How do you grip a small hydrophobic patch surrounded by charge? That is the problem posed by this largely helical site on a cytochrome c from Acidobacteriota, where proline, leucine and valine lie among acidic and basic side chains. Every structure and outcome I describe is computed, and none is measured.

Here is the target: MTNRRLGALAALLSLAPLPLLAAEPSRSETWMTYCAVCHGDDGKAQTEKGKEKGARDLTNRKWQDSVDDPRLLKSITKGRDKMPAFGKKLTAEEIQALVEEVRAIGGKKGS

Here is our starting nanobody: DVQLQASGGGSVQAGGSLRLSCVASQNIVSKSIMGWYRQVPGSQRERVALIADDVIYYAGSVEGRFTISRDNAKNSIYLQMNNLKPEDSAVYYCRANFGKTYWGQGTQVTVSS

Here is the predicted structure of the unmutated complex.
Amino acid sequence: MTNRRLGALAALLSLAPLPLLAAEPSRSETWMTYCAVCHGDDGKAQTEKGKEKGARDLTNRKWQDSVDDPRLLKSITKGRDKMPAFGKKLTAEEIQALVEEVRAIGGKKGS
Amino acid sequence: DVQLQASGGGSVQAGGSLRLSCVASQNIVSKSIMGWYRQVPGSQRERVALIADDVIYYAGSVEGRFTISRDNAKNSIYLQMNNLKPEDSAVYYCRANFGKTYWGQGTQVTVSS
């Protein structure tokens, strides 16, 4: 009855902390409603509409480092290139939260 | 490491004016979303005004009476508050988004009727 000891070691490993908590940042309802159609729920802009409009891959680290927060807020508020303006559809609070969400998607503080 | 210092609060009678100032400890105002918020005890902090590049927003309750402005050389923002009302009484806070969010200490505004 000695070969069952190995099963106990495997069982301990299966109770490891839940990795789902760190899987990916949650997306806001505002993001899913207005942004995901072009940028995707992951920000990579791999959707059909995103490719059609030339949407920015928000996970690109070089781009994230090249833009400051006011530029992000202005782009969401007034639009930029083929990205529509959201200043009349969203409150300033919602737009500020989207700027923070764009930064979280890029992992700007994660390194 | 970014510190924000708000000042200029005080007591005024209704119809009066006050000018709030907020200075940042680092040269970040031109690169930040800057704003003024206020809080009455027992309530959530509410946005009063924000400035980011050439984008400016005001809460509806203060539009036409309050003006946010920025002086990048002094690394400061201001809130000119005209035609003050008793419901404008609150602790006022400045906020900066510069990669993350920074809050200043509050300055009390009290408007007596």
């Amino acid at each position: 009855m000695t070969n069952r000891r190995l099963g106990a070691l495997a069982a301990l490993l299966s109770l490891a902390p839940l990795p789902l908590l760190a899987a990916e940042p949650s997306r806001s309802e505002t993001w899913m409603t207005y942004c995901a159609v072009c940028h995707g729920d992951d920000g990579k802009a791999q959707t059909e509409k995103g490719k059609e409009k030339g949407a920015r891959d928000l996970t690109n680290r070089k781009w994230q480092d090249s833009v400051d927060d006011p530029r992000l807020l202005k782009s969401i508020t007034k639009g930029r290139d083929k990205m529509p303006a959201f200043g009349k559809k969203l409150t300033a609070e919602e737009i500020q939260a989207l700027v923070e969400e764009v930064r979280a998607i890029g992992g700007k503080k994660g390194s | 490491d970014v510190q924000l210092q708000a000042s200029g609060g005080g007591s005024v009678q209704a119809g009066g004016s006050l000018r709030l100032s907020c200075v940042a400890s680092q040269n970040i105002v031109s690169k930040s979303i800057m704003g003024w918020y206020r809080q009455v005890p027992g309530s959530q902090r509410e946005r009063v005004a924000l400035i980011a590049d050439d984008v400016i927003y005001y809460a509806g309750s203060v539009e036409g009476r309050f003006t946010i402005s920025r002086d990048n050389a002094k690394n400061s923002i201001y809130l000119q508050m005209n035609n003050l009302k008793p419901e404008d009484s609150a602790v006022y806070y400045c906020r900066a988004n510069f990669g993350k969010t920074y809050w200043g200490q509050g300055t009390q505004v009290t408007v007596s009727s």

Numbering runs sequentially along each chain, without an antibody scheme. The binder's I33 rests against the target's D69, P70, L73, Q96 and V99, with salt bridges around it. We compare each mutant with the template, meaning the best design so far.

We begin with D54L, in CDR2, where the binder's aspartate pairs with the target's K74 and K78. The binder is now predicted to bind less readily. No reliable pose emerges, plausibly because leucine offers those lysines no opposite charge.

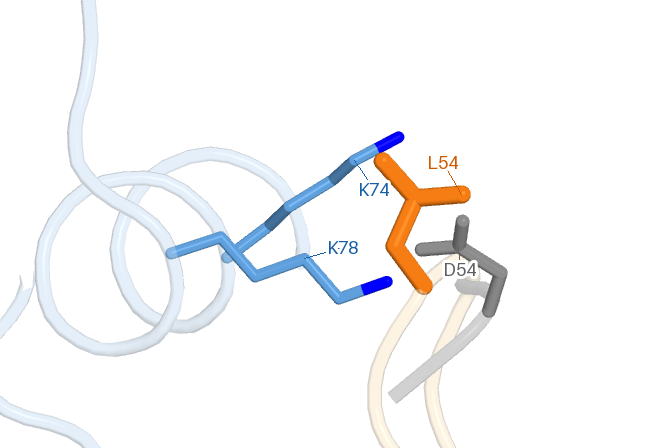
D54L overlaid on the template's pose, with the old side chain gray, the new one orange, and target K74 and K78 blue. Dashes in these pictures mark polar contacts in a single prediction; the text goes by what most predictions agree on, which may be fewer bonds.

D54N swaps the same salt-bridging aspartate for its amide. This mutant is expected to associate less readily than the template, and its placement is uncertain. Since asparagine keeps roughly the same shape, the missing charge is the likely cause.

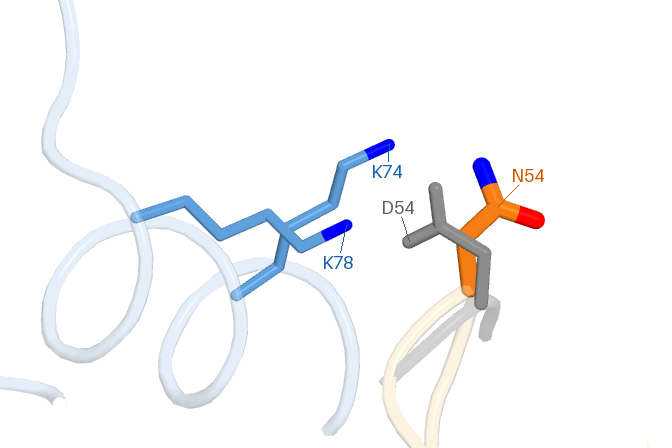
D54N overlaid on the template's pose, beside target K74 and K78.

Now consider S30D/D53W/N97S/G99K. In CDR1, S30 grazes target P70; in CDR2, D53 pairs with K74. In CDR3, N97 hydrogen-bonds to Q96 and E100, and the G99 backbone to D69. The combination is predicted to enhance affinity, and becomes our template.

W53 now lies against target P70 and R71, S97 hydrogen-bonds to D69, and D30 still just grazes P70. K99 keeps the backbone bond, adds hydrogen bonds to the backbone of D65 and V67, and leans on R103 despite their like charges. Binder A52 loses L73. The aromatic surface and backbone bonds may outweigh the losses, but we cannot credit any one substitution.

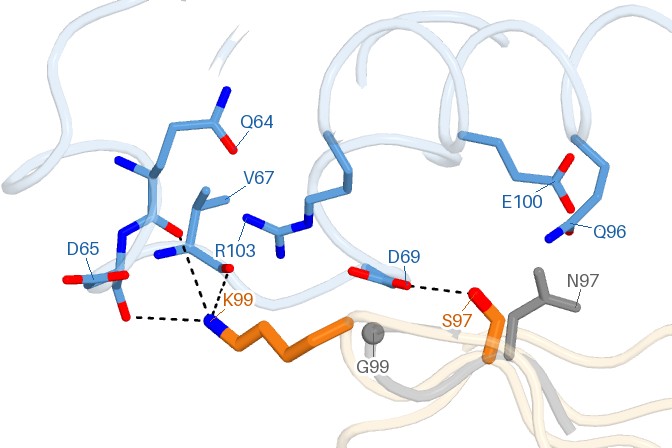
G99K and N97S, with target D65, V67, D69, Q96, E100 and R103.

K31Y/I33T/L50T/K100Q changes residues touching, respectively, target D68, the hydrophobic patch, L73 and S111. Against the new template, it sharply lowers predicted affinity. No dependable pose remains. Two polar threonines may cover L73 poorly, although the lysine replacements could matter too.

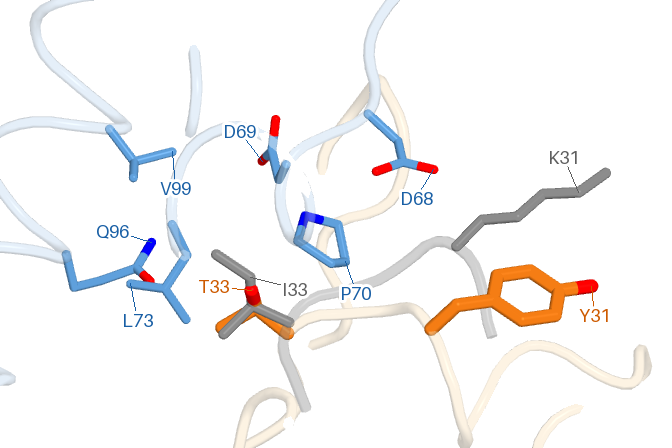
I33T and K31Y, with target D68, D69, P70, L73 and V99.

In D30W/A52M, both original residues meet target P70, the aspartate faintly and the alanine directly. Binding should weaken greatly. The model cannot place this binder with confidence; perhaps there is too little room for the added bulk.

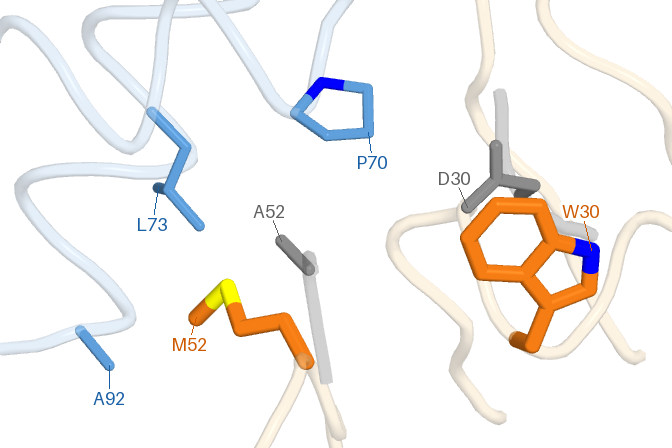
A52M and D30W, with target P70, L73 and A92.

D54N/K100F replaces the aspartate facing target K74 and K78 and the CDR3 lysine against S111. Afterwards, computed affinity is much lower, with no settled pose. That agrees with D54N alone, though phenylalanine's share is unknown.

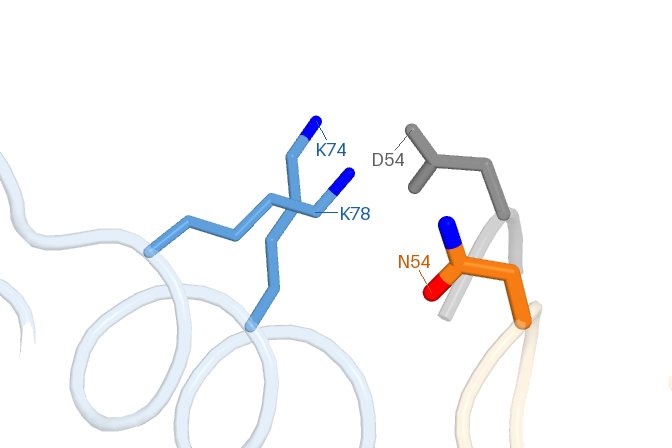
D54N, with target K74 and K78.

Take A52Y/V55W/R95N/S97T. Binder A52 and V55 cover target P70, L73 and K74, while R95 pairs with E100 and S97 bonds to D69. In the model, the binder now binds far less readily and has no clear placement. Crowding in CDR2 and a lost salt bridge are both reasonable suspects.

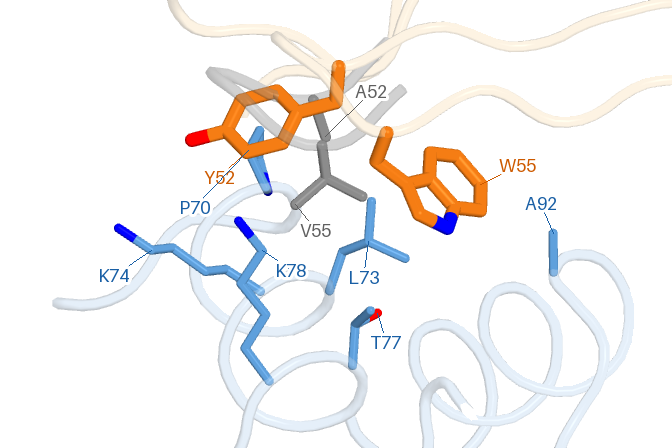
V55W and A52Y, with target P70, L73, K74 and T77.

S32A/K100R alters a CDR1 serine that brushes target P70 and the lysine resting on S111. This mutant is predicted to associate far less readily. It yields no trustworthy pose, and those modest contacts do not explain so large a drop.

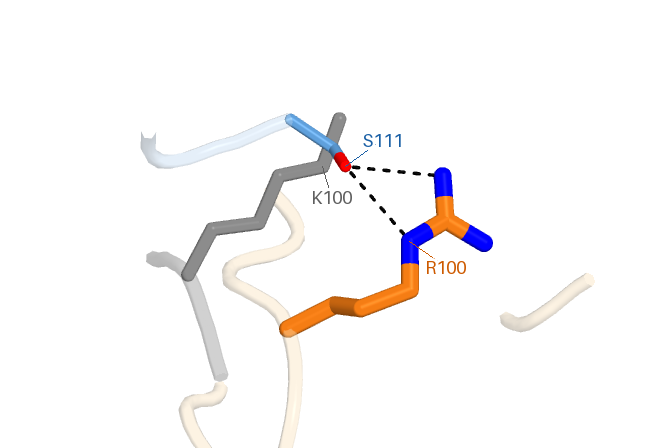
K100R, with target S111.

S32H changes only that serine at the edge of target P70. It is predicted to reduce affinity severely, again leaving the pose unresolved. With both alanine and histidine appearing in poor mutants, the serine hydroxyl may help shape CDR1, though only histidine is tested alone.

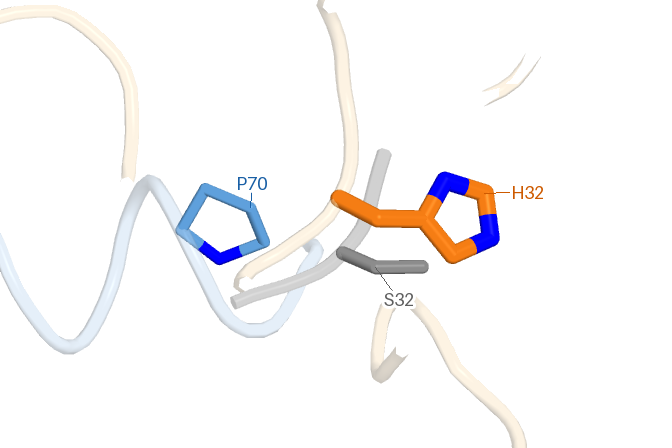
S32H, with target P70.

W53E/D54W/S97R/K99H reaches across two loops. W53 covers target P70 and R71, D54 pairs with the lysines, S97 bonds to D69, and K99 to D65, V67 and D69. Modelled affinity falls far below the template's, and no convincing complex forms. Packing, charge pairing and hydrogen bonding probably suffer together.

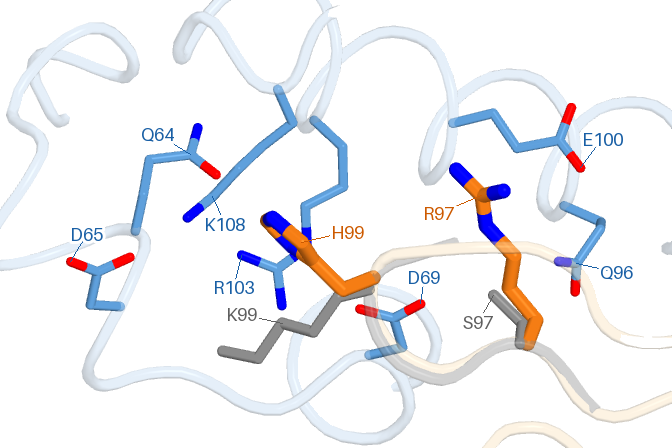
K99H and S97R overlaid on the template's pose, near target D65, D69, E100 and R103.

In D30Y/I33T/V55L/S97R, the outgoing residues respectively skim target P70, cover the hydrophobic patch, touch L73 and K74, and bond to D69. Binding should weaken markedly. Without a reliable pose, I can only suggest that threonine covers the patch poorly or that arginine overfills serine's place.

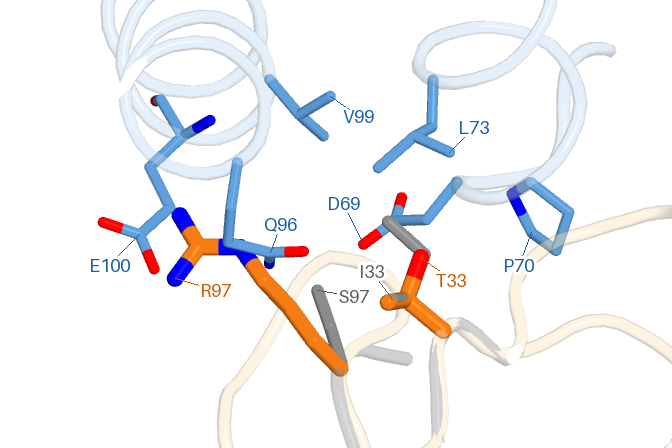
I33T and S97R overlaid on the template's pose, near target D69, P70, L73 and V99.

What about A52M alone, replacing the methyl group against target P70? Predicted affinity is much lower, and the binder's position is uncertain. Methionine is thus sufficient for a large loss, and together with the tyrosine mutant it suggests that this position needs to stay small.

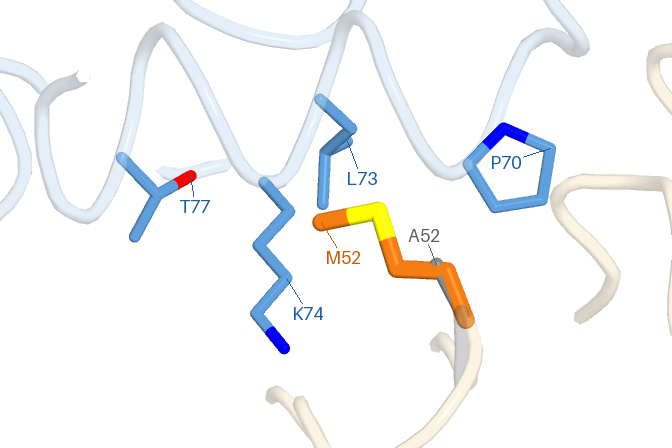
A52M overlaid on the template's pose, near target P70, L73, K74 and T77.

Further along CDR2 comes V55M/I56K. V55 touches target L73 and K74, whereas I56 has no consistent partner. The binder is now expected to bind more readily, so both substitutions enter the template. M55 rests on K74 alone, K56 finds no steady contact, and binder D54 loses its salt bridge to K74. These contacts do not explain the gain.

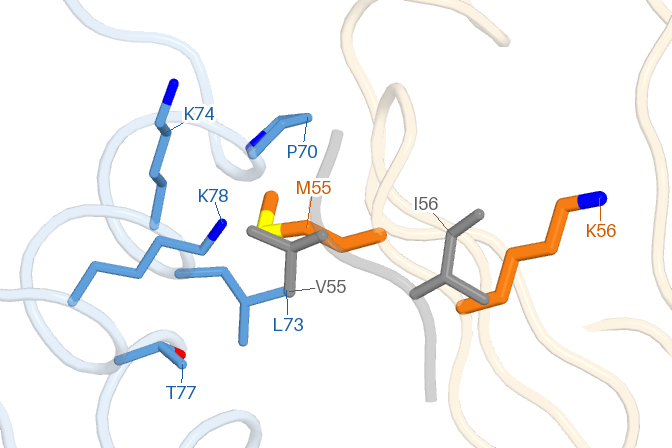
V55M and I56K, with target L73, K74, T77 and K78.

Next is K100R by itself, at a lysine that makes no lasting target contact in this template. The mutant is predicted to associate more readily, and we carry it forward. R100 just brushes target K109, while binder M55 gains packing against L73 and K99 against D65. The benefit may therefore be indirect. It also casts suspicion on S32A in the earlier pairing, although the template differs.

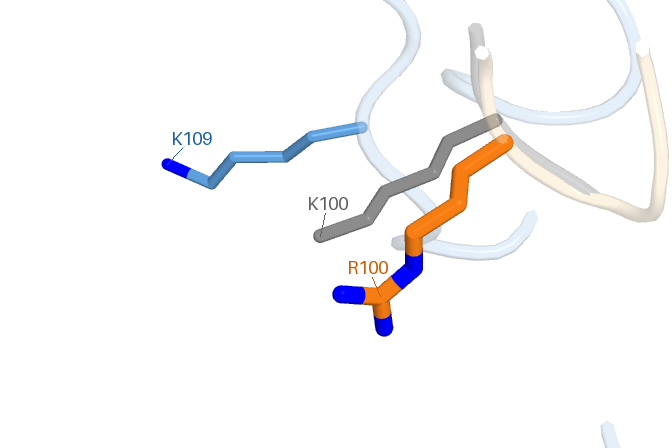
K100R, with target K109.

I33V/T101N trims the isoleucine on target D69, P70, L73 and V99, and replaces the CDR3 threonine against S111. It is predicted to reduce affinity greatly. V33 loses V99 and picks up Q96, and N101 hydrogen-bonds to E100. Binder R95 and S97 also reach Q96, but K99 comes near the like charge of R103. Meanwhile binder K31 loses D68, Y37 its bond to Q96, and M55 its contact with L73. The interface seems to shift unfavorably, and either substitution could be responsible.

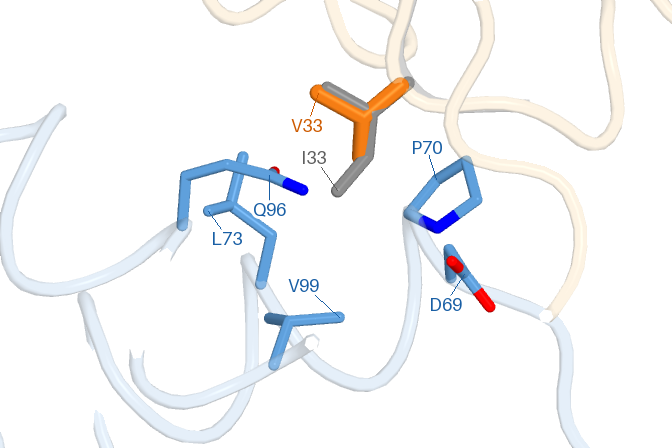
I33V, with target D69, P70, L73, Q96 and V99.

Y57V/S97V/F98V/T101F changes the CDR2 tyrosine on target A92, the serine bonded to D69, the phenylalanine grazing D69, and the threonine on S111. Relative to the template, it lowers computed affinity steeply, with no credible pose. Valine cannot supply serine's hydrogen bond, and removing two aromatic rings may also disturb the loops.

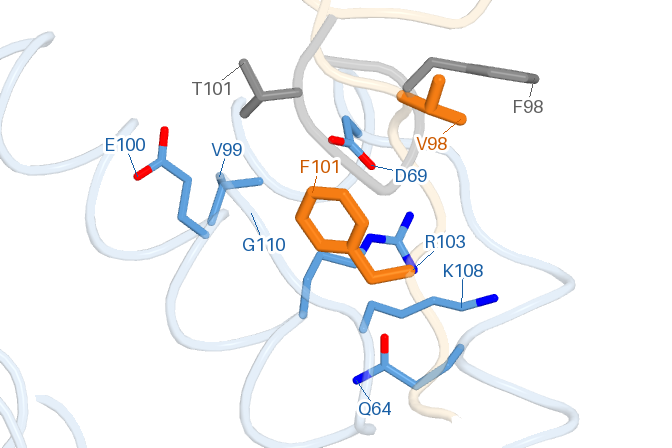
T101F and F98V overlaid on the template's pose, near target D69, E100, R103 and K108.

Our best design therefore carries S30D/D53W/V55M/I56K/N97S/G99K/K100R. It is predicted to bind far better than the start, with a confidently modelled interface.

Its sequence is: DVQLQASGGGSVQAGGSLRLSCVASQNIVDKSIMGWYRQVPGSQRERVALIAWDMKYYAGSVEGRFTISRDNAKNSIYLQMNNLKPEDSAVYYCRASFKRTYWGQGTQVTVSS

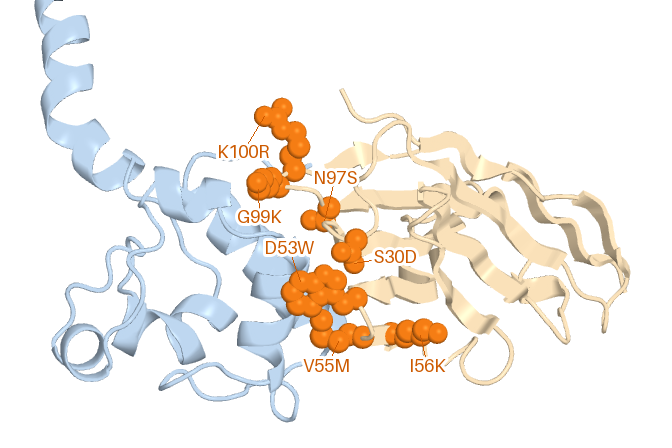
The final complex, with the target pale blue, the binder pale orange, and side chains that differ from the start as orange spheres.

So what does this target want? The predictions favor fitted hydrophobic cover around its P70, L73 and V99: isoleucine at binder position 33, a small alanine at 52, and tryptophan at 53 and methionine at 55, though neither of those two is tested alone.

Around that center, they favor complementary polar groups. Binder R47 and R95 pair with target E93 and E100, Y37 hydrogen-bonds to Q96, the small S97 to D69, and the long K99 reaches the backbone of D65. Binder K31, Y57 and T101 add packing at the rim, and arginine is preferred at 100 in the final setting.

They also favor keeping the binder's S32 and D54, although neither is among the final design's main contacts. What they discourage is bulk at 52, a neutral residue at 54, histidine at 32 and, less certainly, any shortening of I33.